# A nanobody against a Streptomyces acyl carrier protein

A serine at the start of a helix, in the Asp-Ser-Leu motif where acyl carrier proteins normally bear their phosphopantetheine arm, marks this binding site. The target is a Streptomyces acyl carrier protein, possibly one domain of a larger chain, and the binder is a 113-residue nanobody.

Target: MMTEQDVQAFGAQALASLLKDYFNLPADKLSPTATIEELGLDSLGLMELVVVLEERTGADLNDRLSDISPSDTLEQVAATIESAVVGSSLGEGLG

Starting binder: QVQLQESGGGLVQPGGSLRLSCAASGTTSRPLGMGWYRQAPGKERELVASIFGKYFKNYAESVEGRFTISRDNVKNTLYLQMNSLKPEDTAMYYCRDERRGSWGQGTQVTVSS

Structure prediction before any mutation:
């Protein structure tokens, strides 16, 4: 059986893989507890991430990610992204 | 498609100030990320300042401490406050919707030497 930690790390691990592959960030810096600030992601980097995520998911993530802060960890950001994707799909279906 | 309209450029003396505006229209939601870029004759367009969400603002080293990016989400307008202007700041200034890659038409800033 998967542990709770395995499930939580899977979300952050997926985000880490995307950051490694598209942003050339070193894998050894991409732990679940690393913060956006520690990774050196700035406003343009975050916007590029959003564009990649929207292309992959088809979701409109615009206003749903505005509260991400420099102190958020990868696992916190991954949870925010997952929630935003689910919320966008529900909004699309009702509109 | 988002449409972007810059204004506020002009001729100013060194040490002076200008405030650029970029009105955004044609979208049902506020742009999450936007930026100001500039292009001097014969040079590549370069980032001046960018903003993402509520908490991220970033500046080129050449303007940090002198320029301030901000936005008014009610008016859907991006601003660039430019203080302590130098002749090297002379350029056409453009706003950009970073999500869509859309550009405004530009507004000229000229700092007389």
């Amino acid at each position: 059986m998967m542990t709770e930690q395995d499930v939580q790390a899977f979300g952050a691990q997926a985000l880490a893989s995307l950051l490694k592959d598209y942003f050339n960030l070193p894998a050894d810096k991409l732990s679940p507890t690393a913060t956006i600030e520690e990774l050196g992601l700035d406003s343009l980097g975050l916007m590029e991430l959003v564009v990649v995520l929207e292309e992959r998911t088809g979701a409109d993530l615009n206003d749903r990610l505005s509260d991400i802060s420099p102190s958020d960890t990868l696992e916190q950001v991954a949870a925010t992204i997952e929630s935003a994707v689910v919320g966008s799909s529900l909004g699309e279906g009702l509109g | 498609q988002v449409q972007l309209q810059e204004s506020g450029g002009g001729l100013v003396q060194p040490g002076g100030s200008l405030r650029l505006s970029c009105a955004a229209s044609g979208t049902t939601s506020r742009p999450l990320g936007m930026g100001w870029y500039r292009q001097a004759p014969g040079k590549e367009r370069e980032l001046v300042a960018s903003i993402f969400g509520k908490y991220f603002k970033n500046y080129a080293e050449s303007v940090e401490g002198r320029f301030t990016i901000s936005r008014d989400n009610v008016k859907n307008t991006l601003y660039l406050q430019m203080n302590s202007l130098k002749p090297e700041d002379t350029a056409m200034y453009y706003c950009r919707d970073e999500r869509r890659g859309s550009w405004g038409q530009g507004t000229q800033v000229t700092v007389s030497s």

All structures and binding outcomes here are computed predictions, not measurements. Numbering runs sequentially along each chain rather than following an antibody scheme, making the motif serine target S43. Each trial adds a mutation to the reference, the best design so far.

## CDR1 and CDR3 beside the target's acidic residues

Would ordering R30H give me a better binder than the starting design?

Result: Yes, a better binder is predicted, and R30H enters the reference. In CDR1, histidine keeps the backbone hydrogen bond to target N62 but gives up arginine's salt bridge with target D63. That bridge appears dispensable, though the contacts do not explain the gain.

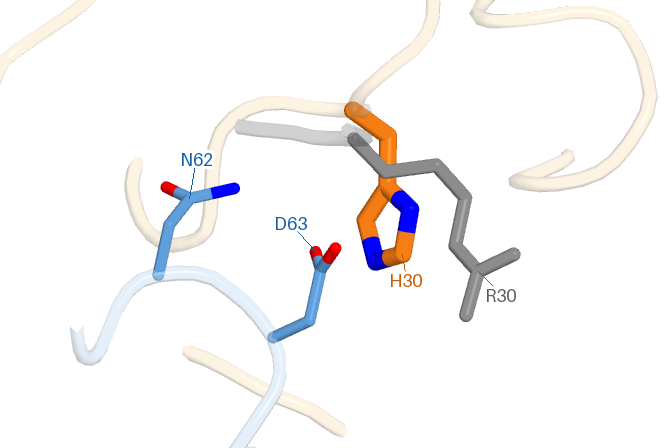
R30H near target N62 and D63, with the old side chain gray, the new one orange and target residues blue. Throughout, dashed lines are the polar contacts of just the one model drawn; the text follows the consensus of the predictions, so the two can differ.

Would R99S make the binder better?

Result: Probably not; predicted binding is worse. In CDR3, arginine lies against target M47, E54 and N62 and forms salt bridges with target E54 and D60. Serine only grazes target M47, V51 and N62, and presumably lacks the reach and charge this spot needs.

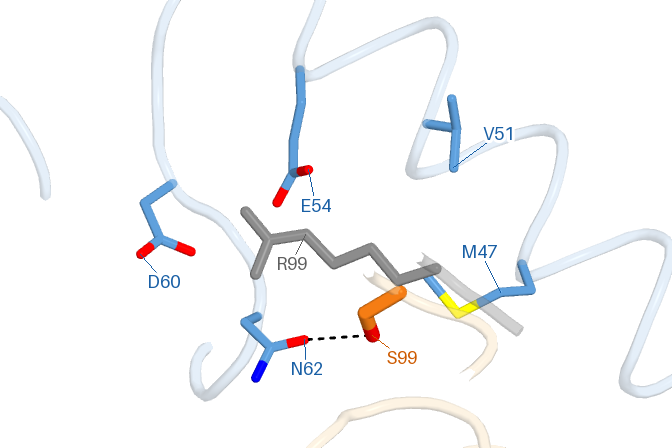
R99S with target M47, V51, E54, D60 and N62.

## Along the target's serine-bearing helix

What's the likely effect of N58Y?

Result: Likely a large loss in binding. The CDR2 asparagine rests on target D42 and hydrogen-bonds to the backbone and side chain of target S43. Tyrosine hardly meets either. Binder L32 also loses its backbone bond to target N62, and binder S50 its packing on target L44, suggesting that the bulky ring shifts the binder.

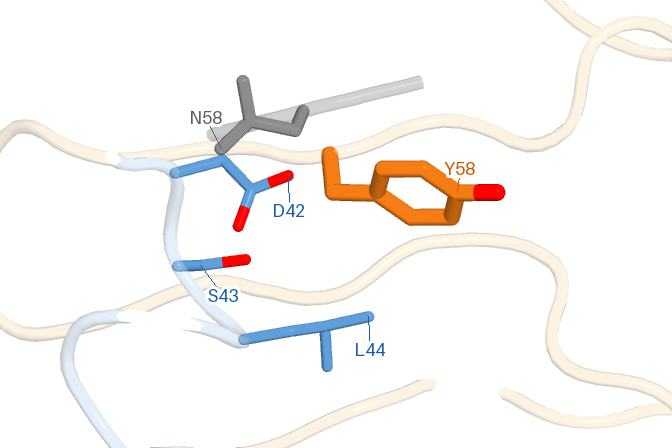
N58Y with target D42, S43 and L44.

Does F52N impair binding to the target?

Result: Yes, severely, according to the prediction. The CDR2 phenylalanine covers target S43, L46, M47 and V50, a mostly hydrophobic surface that a small polar amide would suit poorly. The mutant cannot be placed on the target with confidence, so its contacts are unknown.

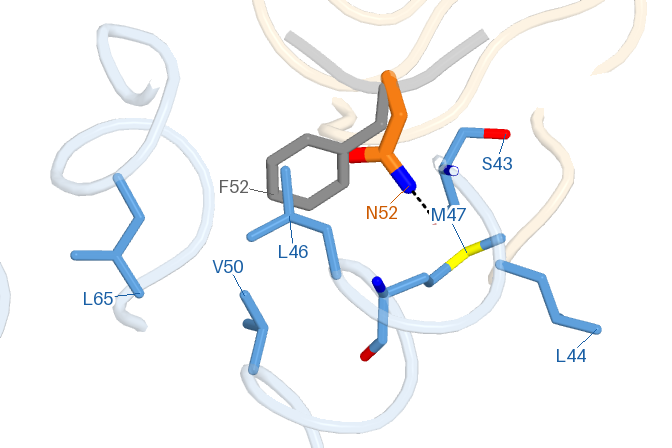
F52N with target S43, L46, M47 and V50.

Would I get a better binder by ordering E98K?

Result: No, a far worse one is predicted. The CDR3 glutamate packs against target L44 and M47. Lysine keeps only L44, and binder S50 loses its own contact with that residue. Neither side chain forms a salt bridge with the target, so lost packing may matter here as well as reversed charge.

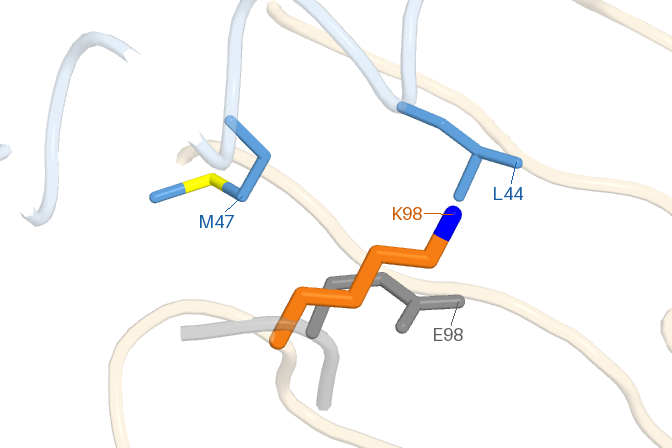
E98K with target L44 and M47.

Would F52W improve the binder?

Result: Probably not; it looks far worse in the model. Tryptophan keeps all of phenylalanine's partners and adds target I68, while binder N73 gains a hydrogen bond to target S66. However, binder L47 and S50 come away from target L44, and binder S50 loses its bond to target S43. The larger ring may pry the neighboring surfaces apart.

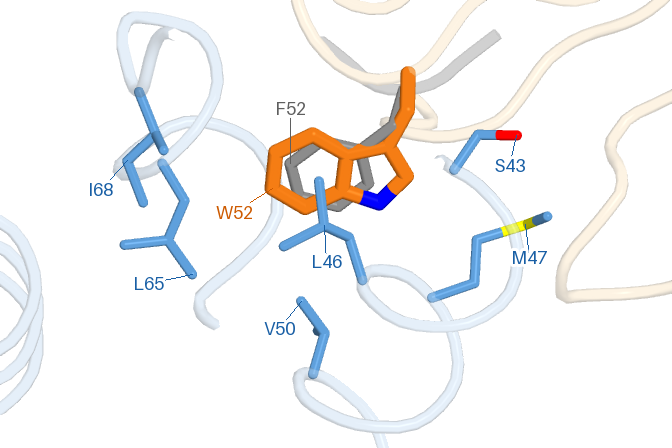
F52W with target S43, L46, M47, V50 and I68.

What is F56W likely to do?

Result: A large loss in binding is likely. This CDR2 phenylalanine sits among target I36, S43, L46, I68, S69 and P70, between helix and loop. Tryptophan loses target I68 and picks up target D42, perhaps because it is too large to settle into the same hollow.

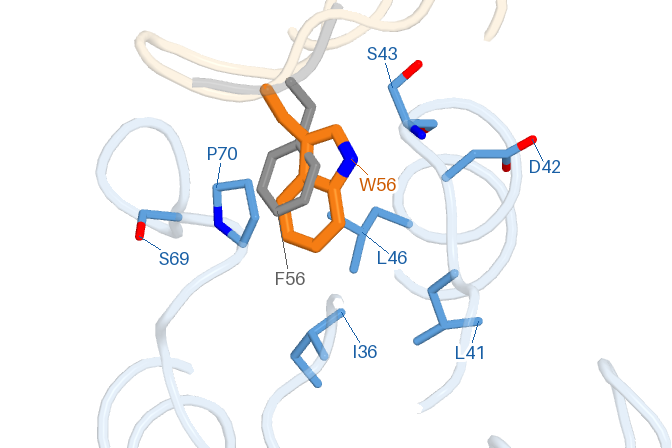
F56W with target I36, D42, S43, L46, S69 and P70.

Does R99F impair binding?

Result: Yes, binding is predicted to suffer. Phenylalanine finds hydrophobic partners in target M47, V50 and V51 but cannot replace the salt bridges with target E54 and D60. Binder S50 also loses target L44, and binder N58 loses target D42 and its bond to the target S43 backbone. Together with the serine result, this suggests that charge matters here.

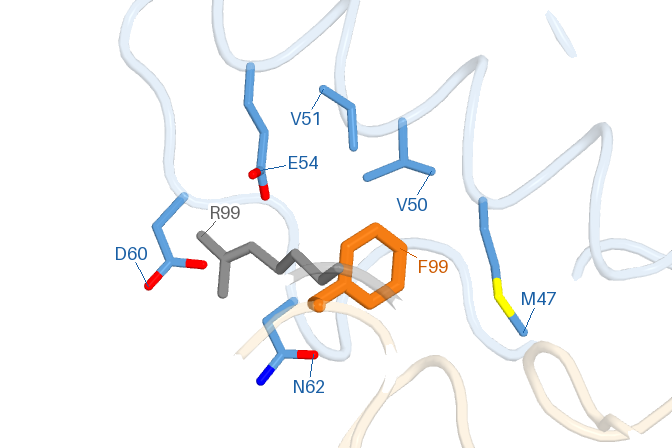
R99F with target M47, V50, V51, E54 and D60.

Would ordering N58L give me a better binder than I have now?

Result: No, the prediction is an equivalent binder, and the reference stays. Leucine gives up asparagine's hydrogen bonds to target S43, keeps the contact with target D42 and adds one with target L44. Hydrophobic packing from a similarly sized side chain may offset the lost bonds.

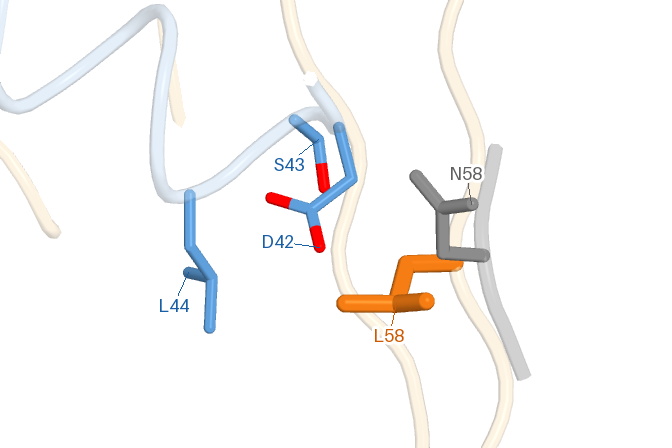
N58L with target D42, S43 and L44.

Would F52L make the binder better?

Result: Probably not; modelled binding is far worse. Leucine still meets target S43, L46 and M47 but trades target V50 for I68, and binder N58 loses its hydrogen bonds to target S43. With polar, larger and aliphatic replacements all faring badly, the patch seems to need phenylalanine's size and flat shape.

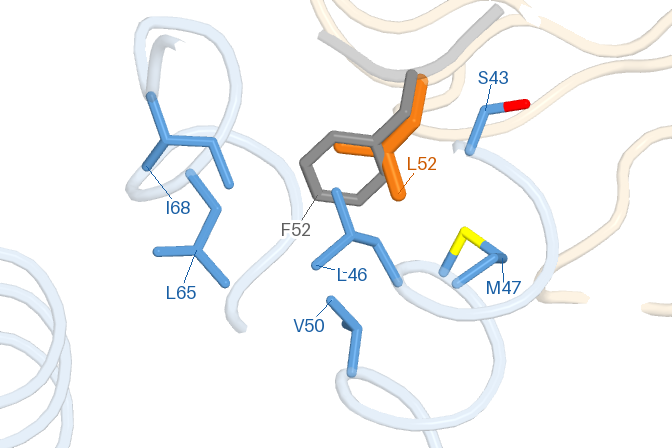
F52L with target S43, L46, M47, V50 and I68.

## CDR2 against the target's loop

What's the likely effect of F56L?

Result: Likely a loss in binding. Leucine retains target L46, I68, S69 and P70 but no longer reaches target I36 or S43. Binder F52 gains target L65 and I68, while binder K54 stops packing against target D67. Leucine seems to underfill the hollow, at a smaller cost than tryptophan's bulk.

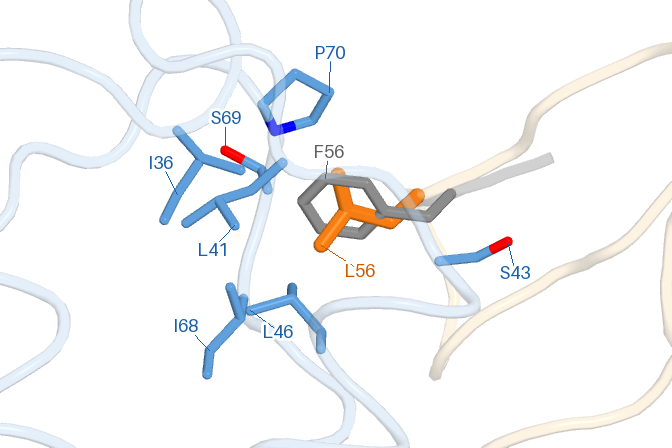
F56L with target I36, S43, L46, I68, S69 and P70.

Does Y55L impair binding?

Result: Yes, a large impairment is predicted. The CDR2 tyrosine lies across target D67 and S69. Leucine keeps only S69, and neighboring binder K54 also loses its packing on target D67. The broad ring may help seat this stretch of CDR2 on the polar loop.

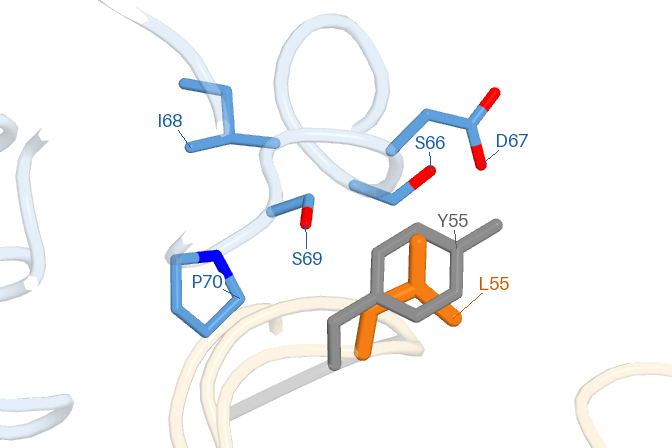
Y55L with target D67 and S69.

## CDR1 and CDR2 across helix and loop

Is G33I worth ordering for a better binder?

Result: No, it is predicted to be far worse. Isoleucine packs against target M47, which the CDR1 glycine only brushes, and binder R99 gains a hydrogen bond to target N62. Yet binder S50 loses target L44, binder K54 its packing on target D67, and binder N58 its bond to the target S43 backbone. The added side chain plausibly acts as a wedge.

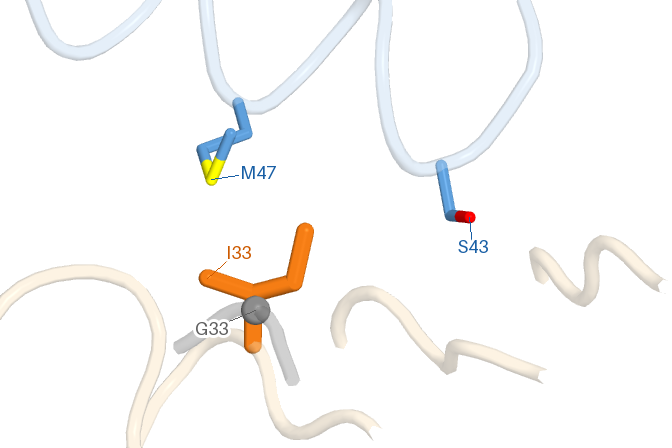
G33I with target S43 and M47.

Would N58D make the binder better?

Result: Probably, yes; predicted binding improves, and N58D joins R30H in the reference. Aspartate keeps asparagine's contact with target D42 and its hydrogen bonds to target S43, despite bringing a like charge close to D42. A carboxylate may accept those bonds more strongly, and the start of a helix generally welcomes negative charge.

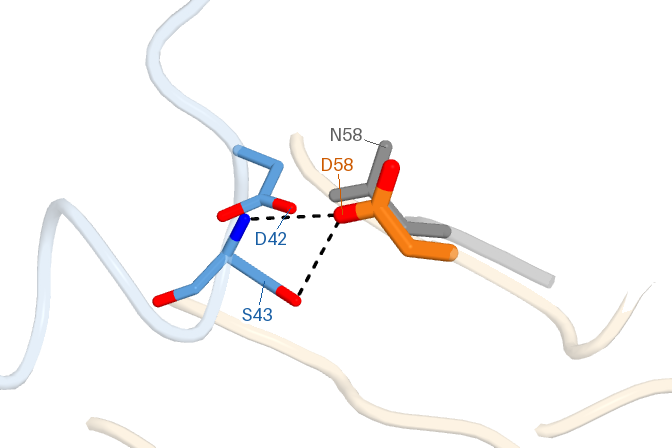
N58D with target D42 and S43.

What effect should I expect from H30L?

Result: Likely a gain in binding, so leucine replaces histidine in the reference. The backbone hydrogen bond to target N62 persists, and binder S29 gains a hydrogen bond to target D63. Leucine adds no contact of its own, so it may help indirectly by adjusting CDR1.

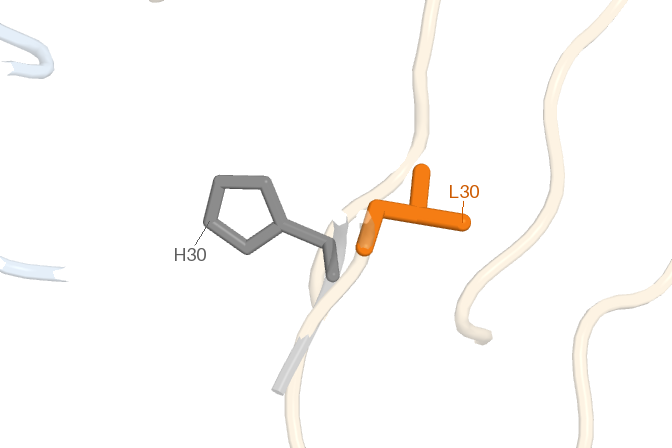
H30L, with no target residue close enough to be drawn.

Does K54R impair binding?

Result: No; predicted binding is left intact but unimproved, and lysine stays. Arginine preserves this CDR2 position's backbone-to-backbone hydrogen bond with target S66 and its salt bridge with target D67. It loses the packing on D67, and binder L47 leaves target L44, at little apparent cost. Either positive side chain seems to serve.

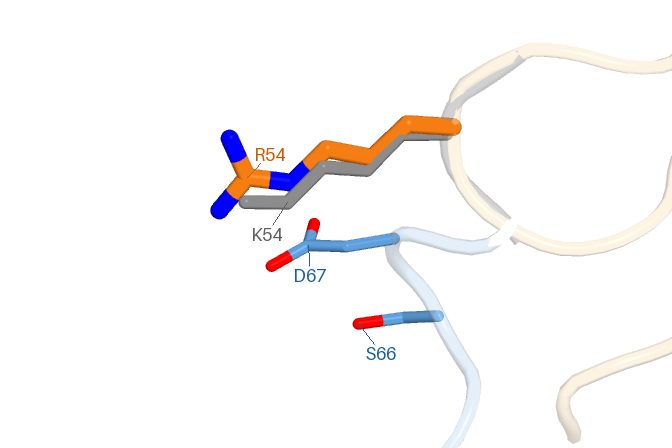
K54R with target S66 and D67.

Would ordering D58Q give me a better binder?

Result: No, a worse one is predicted. Glutamine keeps aspartate's contacts with target D42 and S43, removes the like-charge pairing, and adds packing and a hydrogen bond to the backbone of target L44. The contacts do not explain the loss, though across the variants, compact side chains fare best here.

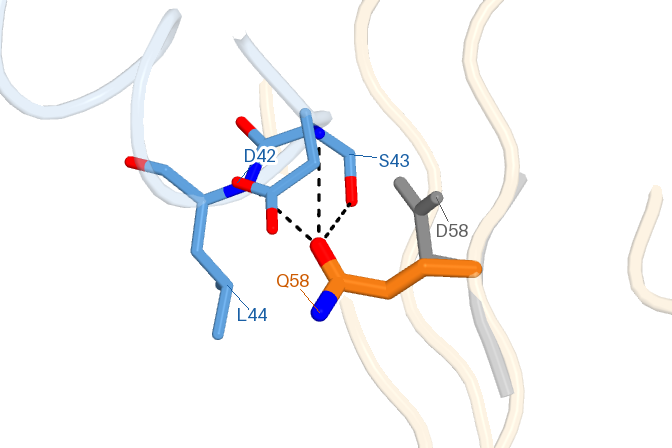
D58Q with target D42, S43 and L44.

Would L32Y make the binder better?

Result: Probably not; the prediction is far worse. The CDR1 leucine nestles among target M47, V50, N62, L65 and S66, with a backbone hydrogen bond to N62. Tyrosine keeps only the packing on N62, and binder L30 loses its backbone bond to that residue too. The ring is probably too large for the pocket.

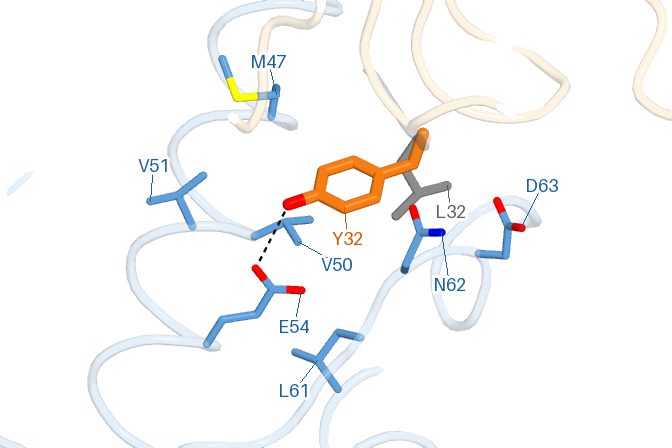
L32Y with target M47, V50 and N62.

## What this target wants from a binder

The best design is R30L/N58D, with a confidently modelled interface and far better predicted binding than the start.

Final binder: QVQLQESGGGLVQPGGSLRLSCAASGTTSLPLGMGWYRQAPGKERELVASIFGKYFKDYAESVEGRFTISRDNVKNTLYLQMNSLKPEDTAMYYCRDERRGSWGQGTQVTVSS

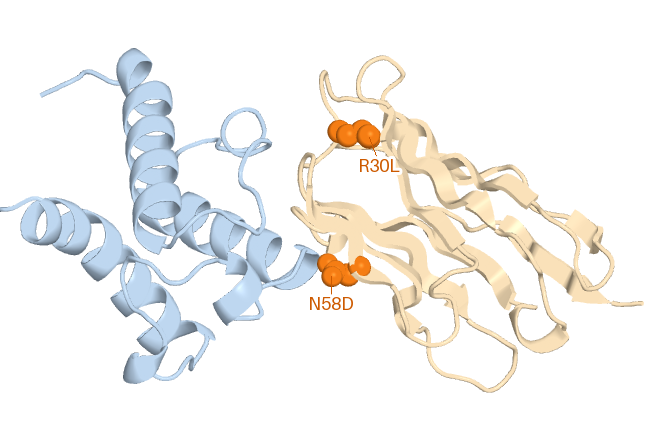
The final complex, with the target pale blue, the binder pale orange and the side chains changed by R30L/N58D as orange spheres.

The predictions favor a closely fitted hydrophobic center: binder L32 and F52 against target M47 and V50, and binder F56 between target L46 and the loop at I68 to P70. Binder Y55 supplies a ring over target D67 and S69, binder E98 lies against target L44 and M47, and binder G33 appears to leave needed room.

Around that center, they favor arginine at binder position 99 for target E54 and D60, lysine or arginine at binder 54 for target D67, and a compact residue at binder 58, preferably aspartate, for target S43. Binder position 30 does best with leucine, keeping its backbone bond to target N62 without needing a salt bridge.

The changes to avoid, on these predictions, are added bulk at binder positions 32, 33, 52, 56 and 58, loss of the rings at 52, 55 and 56, lysine at 98, and loss of the charge at 99. A new local contact is no reason to accept a mutation that loosens the surrounding interface.